The target is an IPT/TIG domain-containing protein from Frankiaceae.

Target sequence: MRGLSRTKALVLTAATGASLAMVPAAAASAGTTNNPLTVAGTVRCVLGTPVSLKITGGGESHGGVVGPGGQFSIFFGNPQLPSTAKAEVRCDVGQTRTYPSTTFNMVRPAVGQTLVVNLNVA

Starting nanobody sequence: EVQLLESGGGEVQPGGSLRLSCAASGFTFDVNPMHWYRQAPGKQREWVSTIDTAGDAFYAESVKGRFTISRDNAKNTLYLQMSSLRAEDTAVYYCARLDFGAFYRLVWGQGTLVTVKP

The two are predicted to dock like this:
């Protein structure tokens, strides 16, 4: 694992993107701790309202709902890191559903077990 | 105004069962993964279990097969059903959630003590 204690914020544009913000990896089977990771942050649809998302990375795939202000939090039990991860976001535009996606580098943060990513999908 | 209030701890014999509850308020419960942590005397706080917003459950190896996490979003309540309890499960158990407004730090309640004794 890298000893990094900071993350860089995503420079959000009208295109899809993701950022690592300062904001958040394995024991053997005899240990009391898996090597979990929370991926959390905000998500925005360029068009529409984000409703839910699914993040696939590190050999795991998990979904979650989007909360107020675009907040999300997705828990990974024992992801294999580093990994390129894909976020697929349900964006509702009136009666139409779209599922735009973006990728980001899913890495173990230097401190804690929360990786903060701000997502902008189109 | 955010509150996490654990309850259901107590004394139990080895092999026994307890059900912990965590009443949550002041945040949008159903869009947050919820966690149980525990801290044994003289030890660091350790992760026990997580339930995500899709209802998928995750467990530390030391409790897998013995503990069951669940949530009731209508009641804003998190549960931990503990069975086959062992002396090493003695700890203060904490309900926790990620606080987006606190720089994505975990926050937890005051805890509930579980003591497994002969």
């Amino acid at each position: 694992m890298r000893g990094l204690s900071r993350t860089k914020a995503l420079v959000l544009t009208a295109a899809t993107g993701a950022s690592l913000a300062m904001v958040p990896a394995a024991a053997a089977s005899a240990g009391t701790t898996n090597n979990p990771l929370t991926v959390a942050g905000t998500v925005r649809c360029v068009l529409g309202t984000p409703v839910s998302l699914k993040i696939t990375g590190g050999g795991e795939s998990h979904g979650g709902v989007v909360g107020p202000g675009g907040q999300f939090s997705i828990f990974f039990g024992n992801p294999q890191l580093p990994s390129t991860a894909k976020a697929e976001v349900r964006c509702d535009v009136g009666q139409t559903r779209t599922y735009p996606s973006t990728t980001f580098n899913m890495v173990r943060p230097a401190v804690g077990q929360t990786l903060v990513v701000n997502l902008n999908v189109a | 105004e955010v509150q996490l209030l654990e309850s259901g701890g107590g004394e139990v014999q080895p092999g026994g069962s307890l059900r912990l509850s965590c009443a949550a308020s002041g945040f949008t419960f159903d869009v947050n993964p919820m966690h149980w942590y525990r801290q044994a005397p003289g030890k660091q706080r350790e992760w026990v279990s997580t339930i995500d917003t899709a209802g998928d459950a995750f467990y530390a190896e030391s409790v897998k097969g013995r503990f069951t996490i669940s949530r009731d979003n209508a009641k804003n309540t998190l549960y931990l059903q503990m069975s086959s309890l062992r002396a090493e499960d003695t700890a203060v158990y904490y309900c926790a959630r990620l606080d987006f407004g606190a720089f994505y730090r975990l926050v937890w309640g005051q805890g509930t003590l579980v003591t497994v004794k002969p």

All the structures and binding effects described here are predicted by computation, and none has been measured.

What happens when T50I goes into CDR2 of the starting nanobody?

Predicted binding is far weaker. The binder's Thr50 rests against the target's Phe75, whereas the isoleucine variant cannot be placed on the target with confidence. Isoleucine might seem a natural partner for an aromatic ring, but it adds bulk and removes a hydroxyl, and either could matter. The starting design remains the current lead.

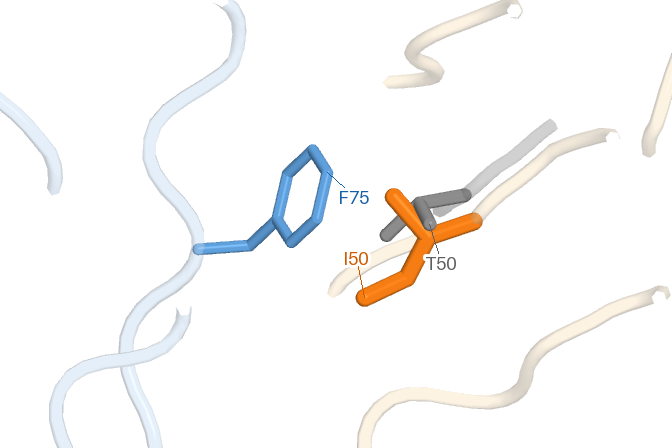
T50I beside the target's Phe75, with the old side chain in gray, the new one in orange and the target in blue. Throughout, dashed lines are the polar contacts of just the one model drawn; some don't hold up in repeat predictions, and the text doesn't count them.

How does V31I in CDR1 fare together with F100H in CDR3?

The pair ranks about the same and is not kept. Val31 touches the target's Val65 and Gly67, while Ile31 touches only Val65. Phe100 lies against the target's Gln71 and Phe72; His100 still meets Gln71, and its polar ring hydrogen-bonds to the Phe72 backbone. That bond may offset the lost packing, though the edits cannot be judged separately.

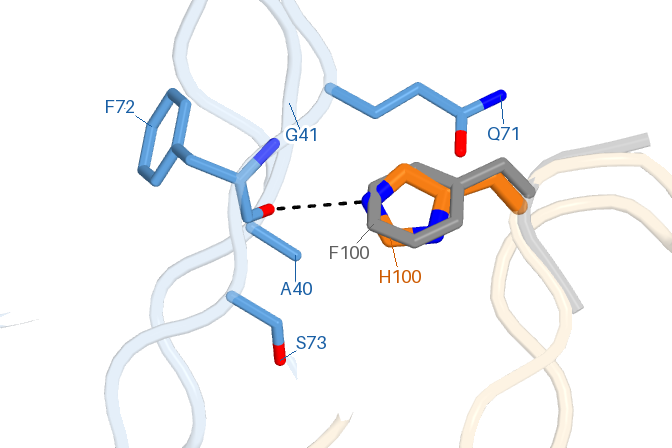
F100H among the target's Ala40, Gly41, Gln71, Phe72 and Ser73.

What about T50M in CDR2 with F100Q in CDR3?

This variant ranks far worse and is dropped. Flexible side chains replace both the small threonine on the target's Phe75 and the ring on its Gln71 and Phe72. No reliable binding arrangement emerges, so there are no new contacts to show which edit is responsible.

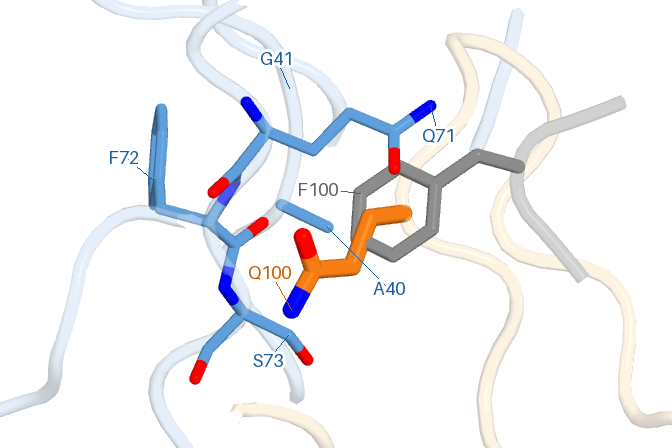
F100Q in an overlay with the target's Gln71, Phe72 and Ser73.

What does V31Y do in CDR1?

It is predicted to improve binding. Tyr31 keeps valine's contacts with the target's Val65 and Gly67 and reaches farther along that loop to Pro68. Aromatic rings often sit well against proline and the exposed backbone at glycine, which probably explains the gain. This variant becomes the current lead.

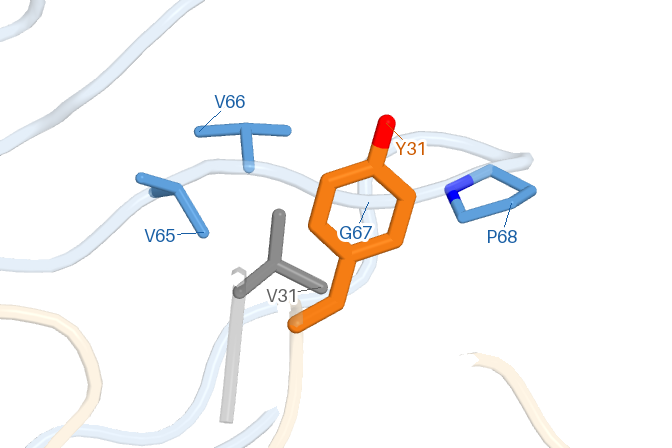
V31Y alongside the target's Val65, Val66, Gly67 and Pro68.

With Tyr31 in place, how does CDR2 respond to T53I?

The variant comes out far behind in the prediction. Thr53 both touches the target's Val65 and hydrogen-bonds to its backbone. Ile53 lies against Val65 and neighboring Gly64, but has no hydroxyl to make the bond. The added nonpolar contact appears to be a poor exchange, and Thr53 stays.

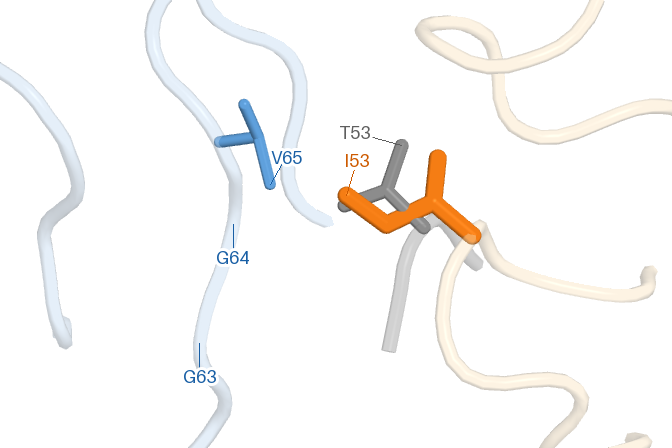
T53I next to the target's Gly63, Gly64 and Val65.

What comes of adding a hydroxyl in CDR2 through F58Y?

The result is a much poorer predicted binder. Phe58 nestles against the target's His62, Phe75 and Gly77. Tyr58 keeps His62 and Phe75 and even hydrogen-bonds to His62, but loses Gly77. Elsewhere, a backbone hydrogen bond between the binder's Glu61 and the target's Asn34 disappears. Accommodating the hydroxyl may cost more than its new bond returns, and the edit is discarded.

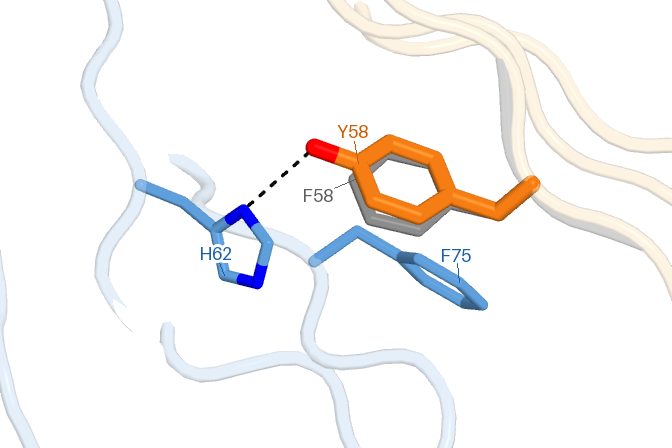
F58Y in an overlay with the target's His62 and Phe75.

How do D30Y in CDR1 and R105D in CDR3 perform as a pair?

They rank worse, and neither is kept. Tyr30 settles against the target's Val65, which Asp30 only grazes, and the binder's Tyr31 gains contact with the target's Val66. However, the backbone hydrogen bond from the binder's Glu61 to the target's Asn34 is lost. Position 105 has no lasting target contact in either form, though reversing its charge could act indirectly. Either edit might account for the decline.

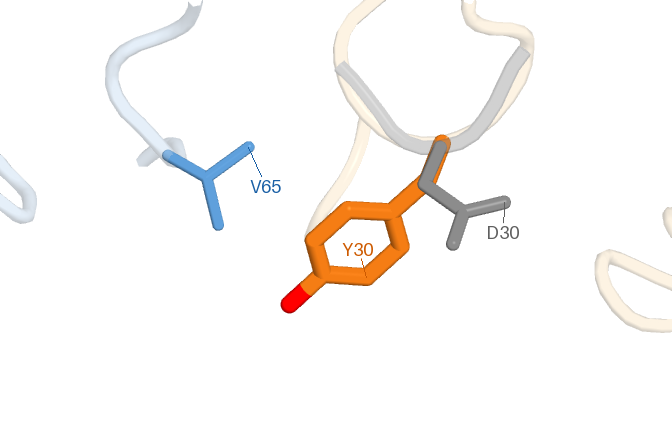
D30Y near the target's Val65.

What if F58V puts a smaller side chain in CDR2?

Predicted binding is much weaker, so Phe58 remains. Valine still touches the target's Phe75 but no longer reaches His62 or Gly77. Being hydrophobic seems insufficient here, since this patch apparently calls for the breadth of a phenyl ring.

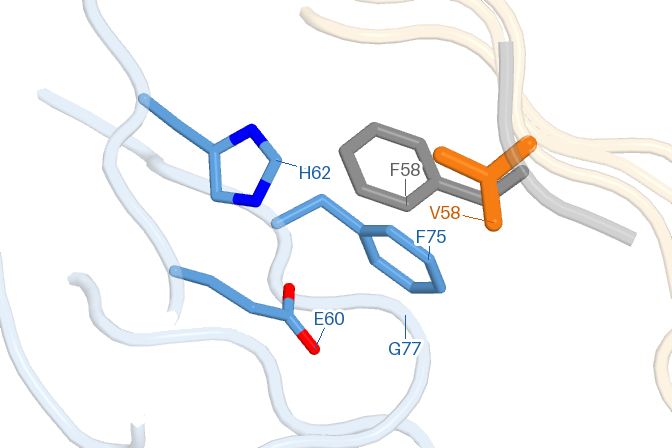
F58V with the target's Glu60, His62, Phe75 and Gly77.

How does CDR2 take T50Y and F58L together?

They are predicted to impair binding severely and are set aside. Tyr50 touches the target's Phe75 as threonine does, while Leu58 keeps the target's His62 and Phe75 but loses Gly77. The nanobody also moves, pulling its Tyr31 off the target's Val65 and Gly67, and its Pro33 off Ser73. Redistributing bulk around Phe75 may therefore disturb contacts as far away as CDR1.

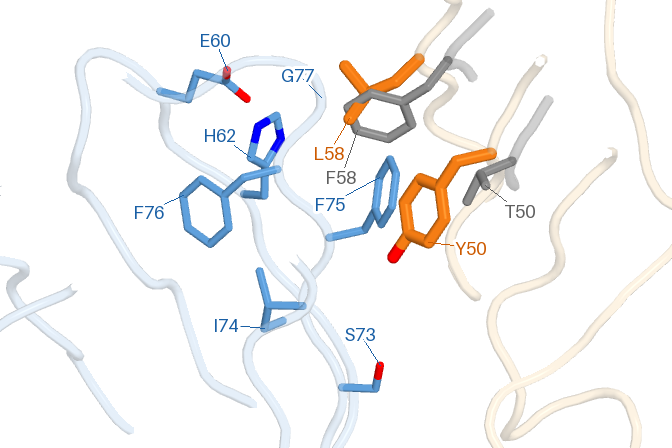
T50Y and F58L around the target's His62, Ser73, Phe75 and Gly77.

Where does T53M leave the design?

It ranks worse than the current lead, which stands. Methionine at this CDR2 position preserves contact with the target's Val65, but threonine's hydrogen bond to that backbone is gone and the binder sits differently. As with isoleucine, the missing hydroxyl is a plausible cause.

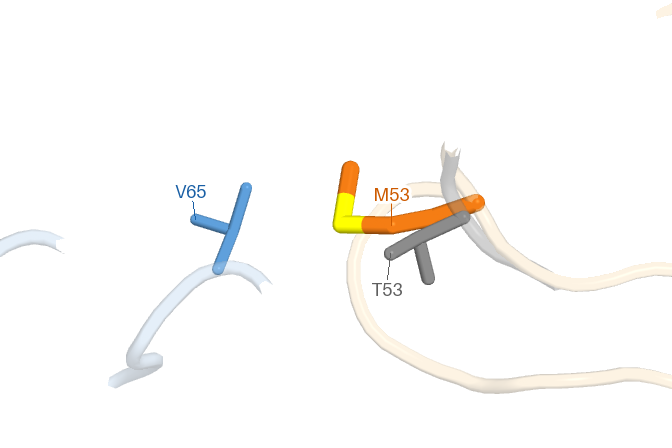
T53M in an overlay with the target's Val65.

What follows from making D30S and N32Y in CDR1?

Predicted binding is stronger. Ser30 gives up aspartate's faint contact with the target's Val65. Asn32 has no consistent partner on the target, but the longer Tyr32 hydrogen-bonds to its Gln71, and the binder adjusts its position. The new bond is a likely contributor, although neither edit is tested alone. Both join Tyr31 in the current lead.

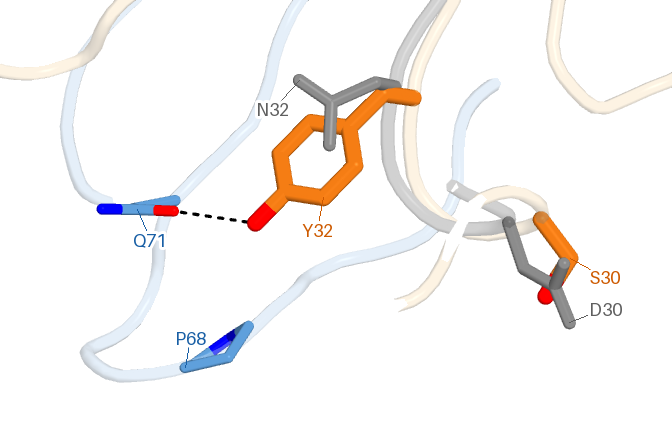
D30S and N32Y with the target's Pro68 and Gln71.

What is the effect of L98D in CDR3?

This design falls far behind in the prediction and is not kept. Leu98 only brushes the target's Thr38, Ala40, Ser73 and Thr114, yet with aspartate there is no dependable model of the complex. A charge may be costly to bury against these uncharged residues, or leucine may help shape CDR3.

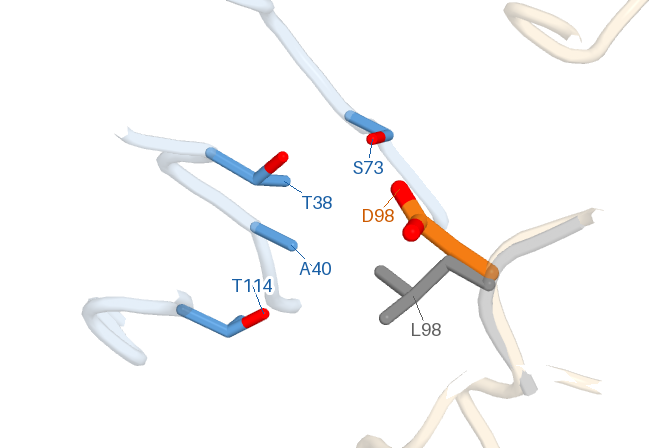
L98D in an overlay with the target's Thr38, Ala40, Ser73 and Thr114.

And A54L, in CDR2?

It makes a better predicted binder. Ala54 has no regular contact with the target, whereas Leu54 reaches its Gly63 and Gly64 as the nanobody resettles. Glycines leave a strand's backbone exposed, and leucine is probably long enough to cover that surface. The edit is carried into the current lead.

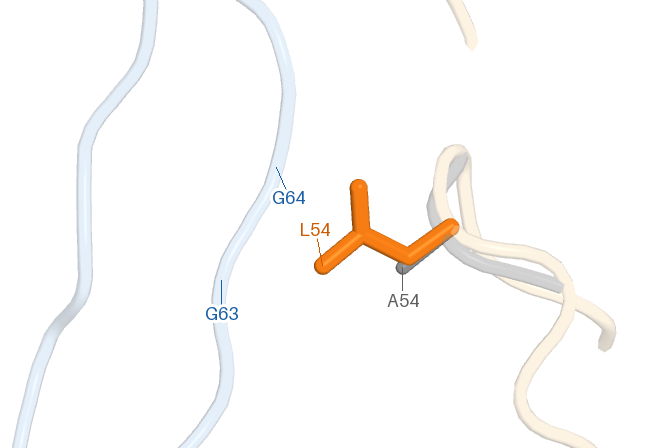
A54L in an overlay with the target's Gly63 and Gly64.

How does T53I behave now that Leu54 is its neighbor?

It ranks far worse here too. Ile53 touches the target's Gly64 and Val65 but forfeits threonine's bond to the Val65 backbone. The binder shifts, so its Tyr31 leaves the target's Pro68, its Tyr32 loses the bond to Gln71, and its Leu54 leaves Gly63. A new contact between the binder's Phe100 and the target's Ser73 does not compensate. Thr53, which is retained, may help align the surrounding interface.

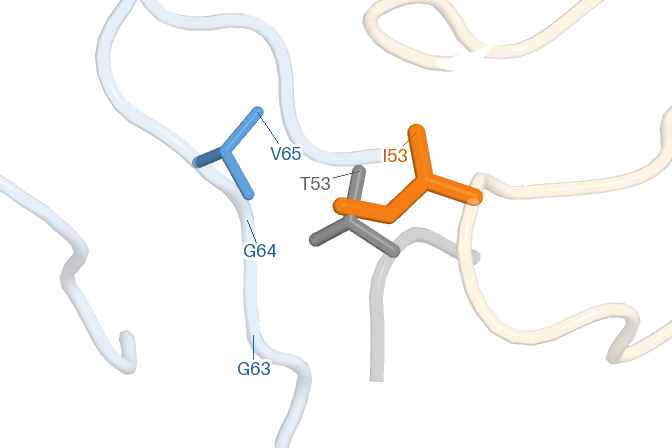
T53I by the target's Gly63, Gly64 and Val65.

What do Y59V in CDR2 and F100A in CDR3 do together?

Predicted binding becomes far weaker, and the current lead is unchanged. Neither tyrosine nor valine at position 59 steadily engages the target. Phe100 covers the target's Gln71 and Phe72, but Ala100 scarcely reaches Gln71, and the repositioned binder loses its Tyr32 bond to that residue. Removing the ring at 100 is the more visible explanation, though Y59V could contribute by altering the nanobody's own structure.

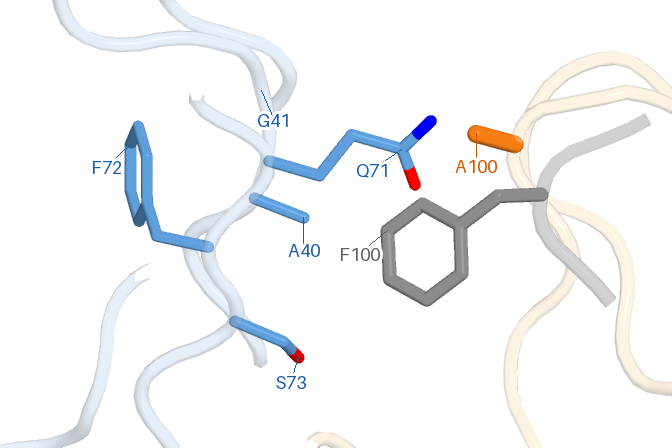
F100A facing the target's Ala40, Gly41, Gln71, Phe72 and Ser73.

What happens when T50V swaps a hydroxyl for a methyl in CDR2?

The edit is predicted to impair binding and is left out. Valine is close to threonine in size and still meets the target's Phe75. Even so, the binder moves, separating its framework residue Trp47 from the target's Pro36 and its Phe58 from Gly77, and breaking its Tyr32 bond to Gln71. This suggests that the hydroxyl matters, perhaps by supporting the binder's local shape.

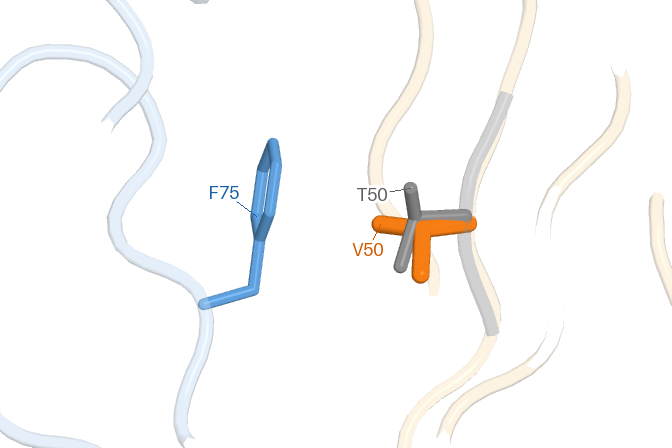
T50V against the target's Phe75.

How does Y32H in CDR1 combine with T53L in CDR2?

The combination ranks far worse and is not adopted. It replaces the side chains that hydrogen-bond to the target's Gln71 and to its Val65 backbone, and the variant's placement is too uncertain to interpret. Histidine is shorter than tyrosine and leucine has no hydroxyl, so both bonds may be at risk, but the share of each edit is unknown.

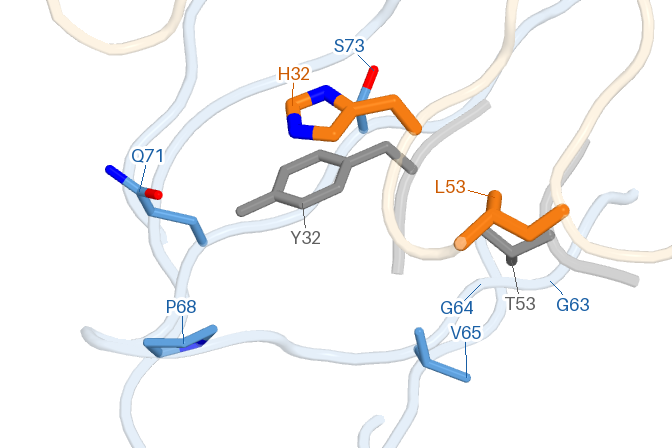
Y32H and T53L with the target's Gly64, Val65, Pro68 and Gln71.

Which design is best overall?

The one carrying D30S, V31Y, N32Y and A54L ranks far better than the start, and its interface is predicted with confidence.

Its sequence: EVQLLESGGGEVQPGGSLRLSCAASGFTFSYYPMHWYRQAPGKQREWVSTIDTLGDAFYAESVKGRFTISRDNAKNTLYLQMSSLRAEDTAVYYCARLDFGAFYRLVWGQGTLVTVKP

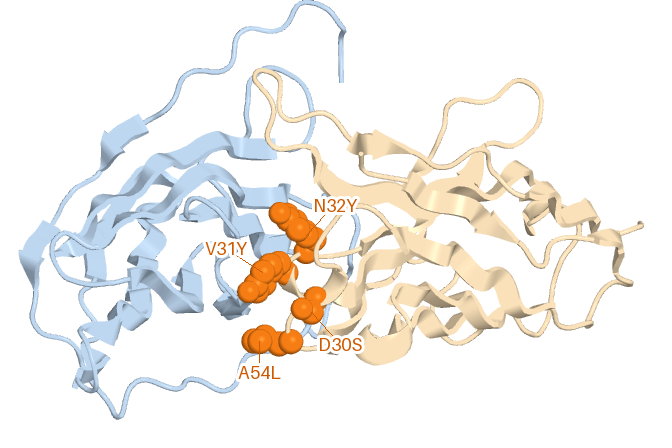
The whole final complex, with the target in pale blue, the binder in pale orange and the side chains changed by D30S, V31Y, N32Y and A54L as orange spheres.

What does this target want from a binder?

The predictions favor a close fit around the target's Phe75, supplied by the binder's His35, Trp47, Thr50 and Phe58. Among the side chains tried, small, polar threonine does best at 50 and a plain phenyl ring at 58. Along the target's Gly63 to Pro68 stretch, they favor leucine at binder position 54 over the glycines, threonine at 53 to bond with the Val65 backbone, and tyrosine at 31 to reach the proline.

At the target's Gln71 and Phe72, the favored binder offers a hydrogen bond from Tyr32 and a ring at 100, where histidine may also serve. Its Pro33 covers the target's Ser73, its hydrophobic Leu98 meets Thr114, and its aromatic Tyr104 spans Ala40, Gly41 and Val116.

The predictions argue against larger or purely nonpolar side chains at binder positions 50 and 53, shrinking or hydroxylating Phe58, a negative charge at 98 and, less certainly, removing the ring at 100. They tend to reward extra reach from the binder's loops when the existing hydrogen bonds and packing stay intact.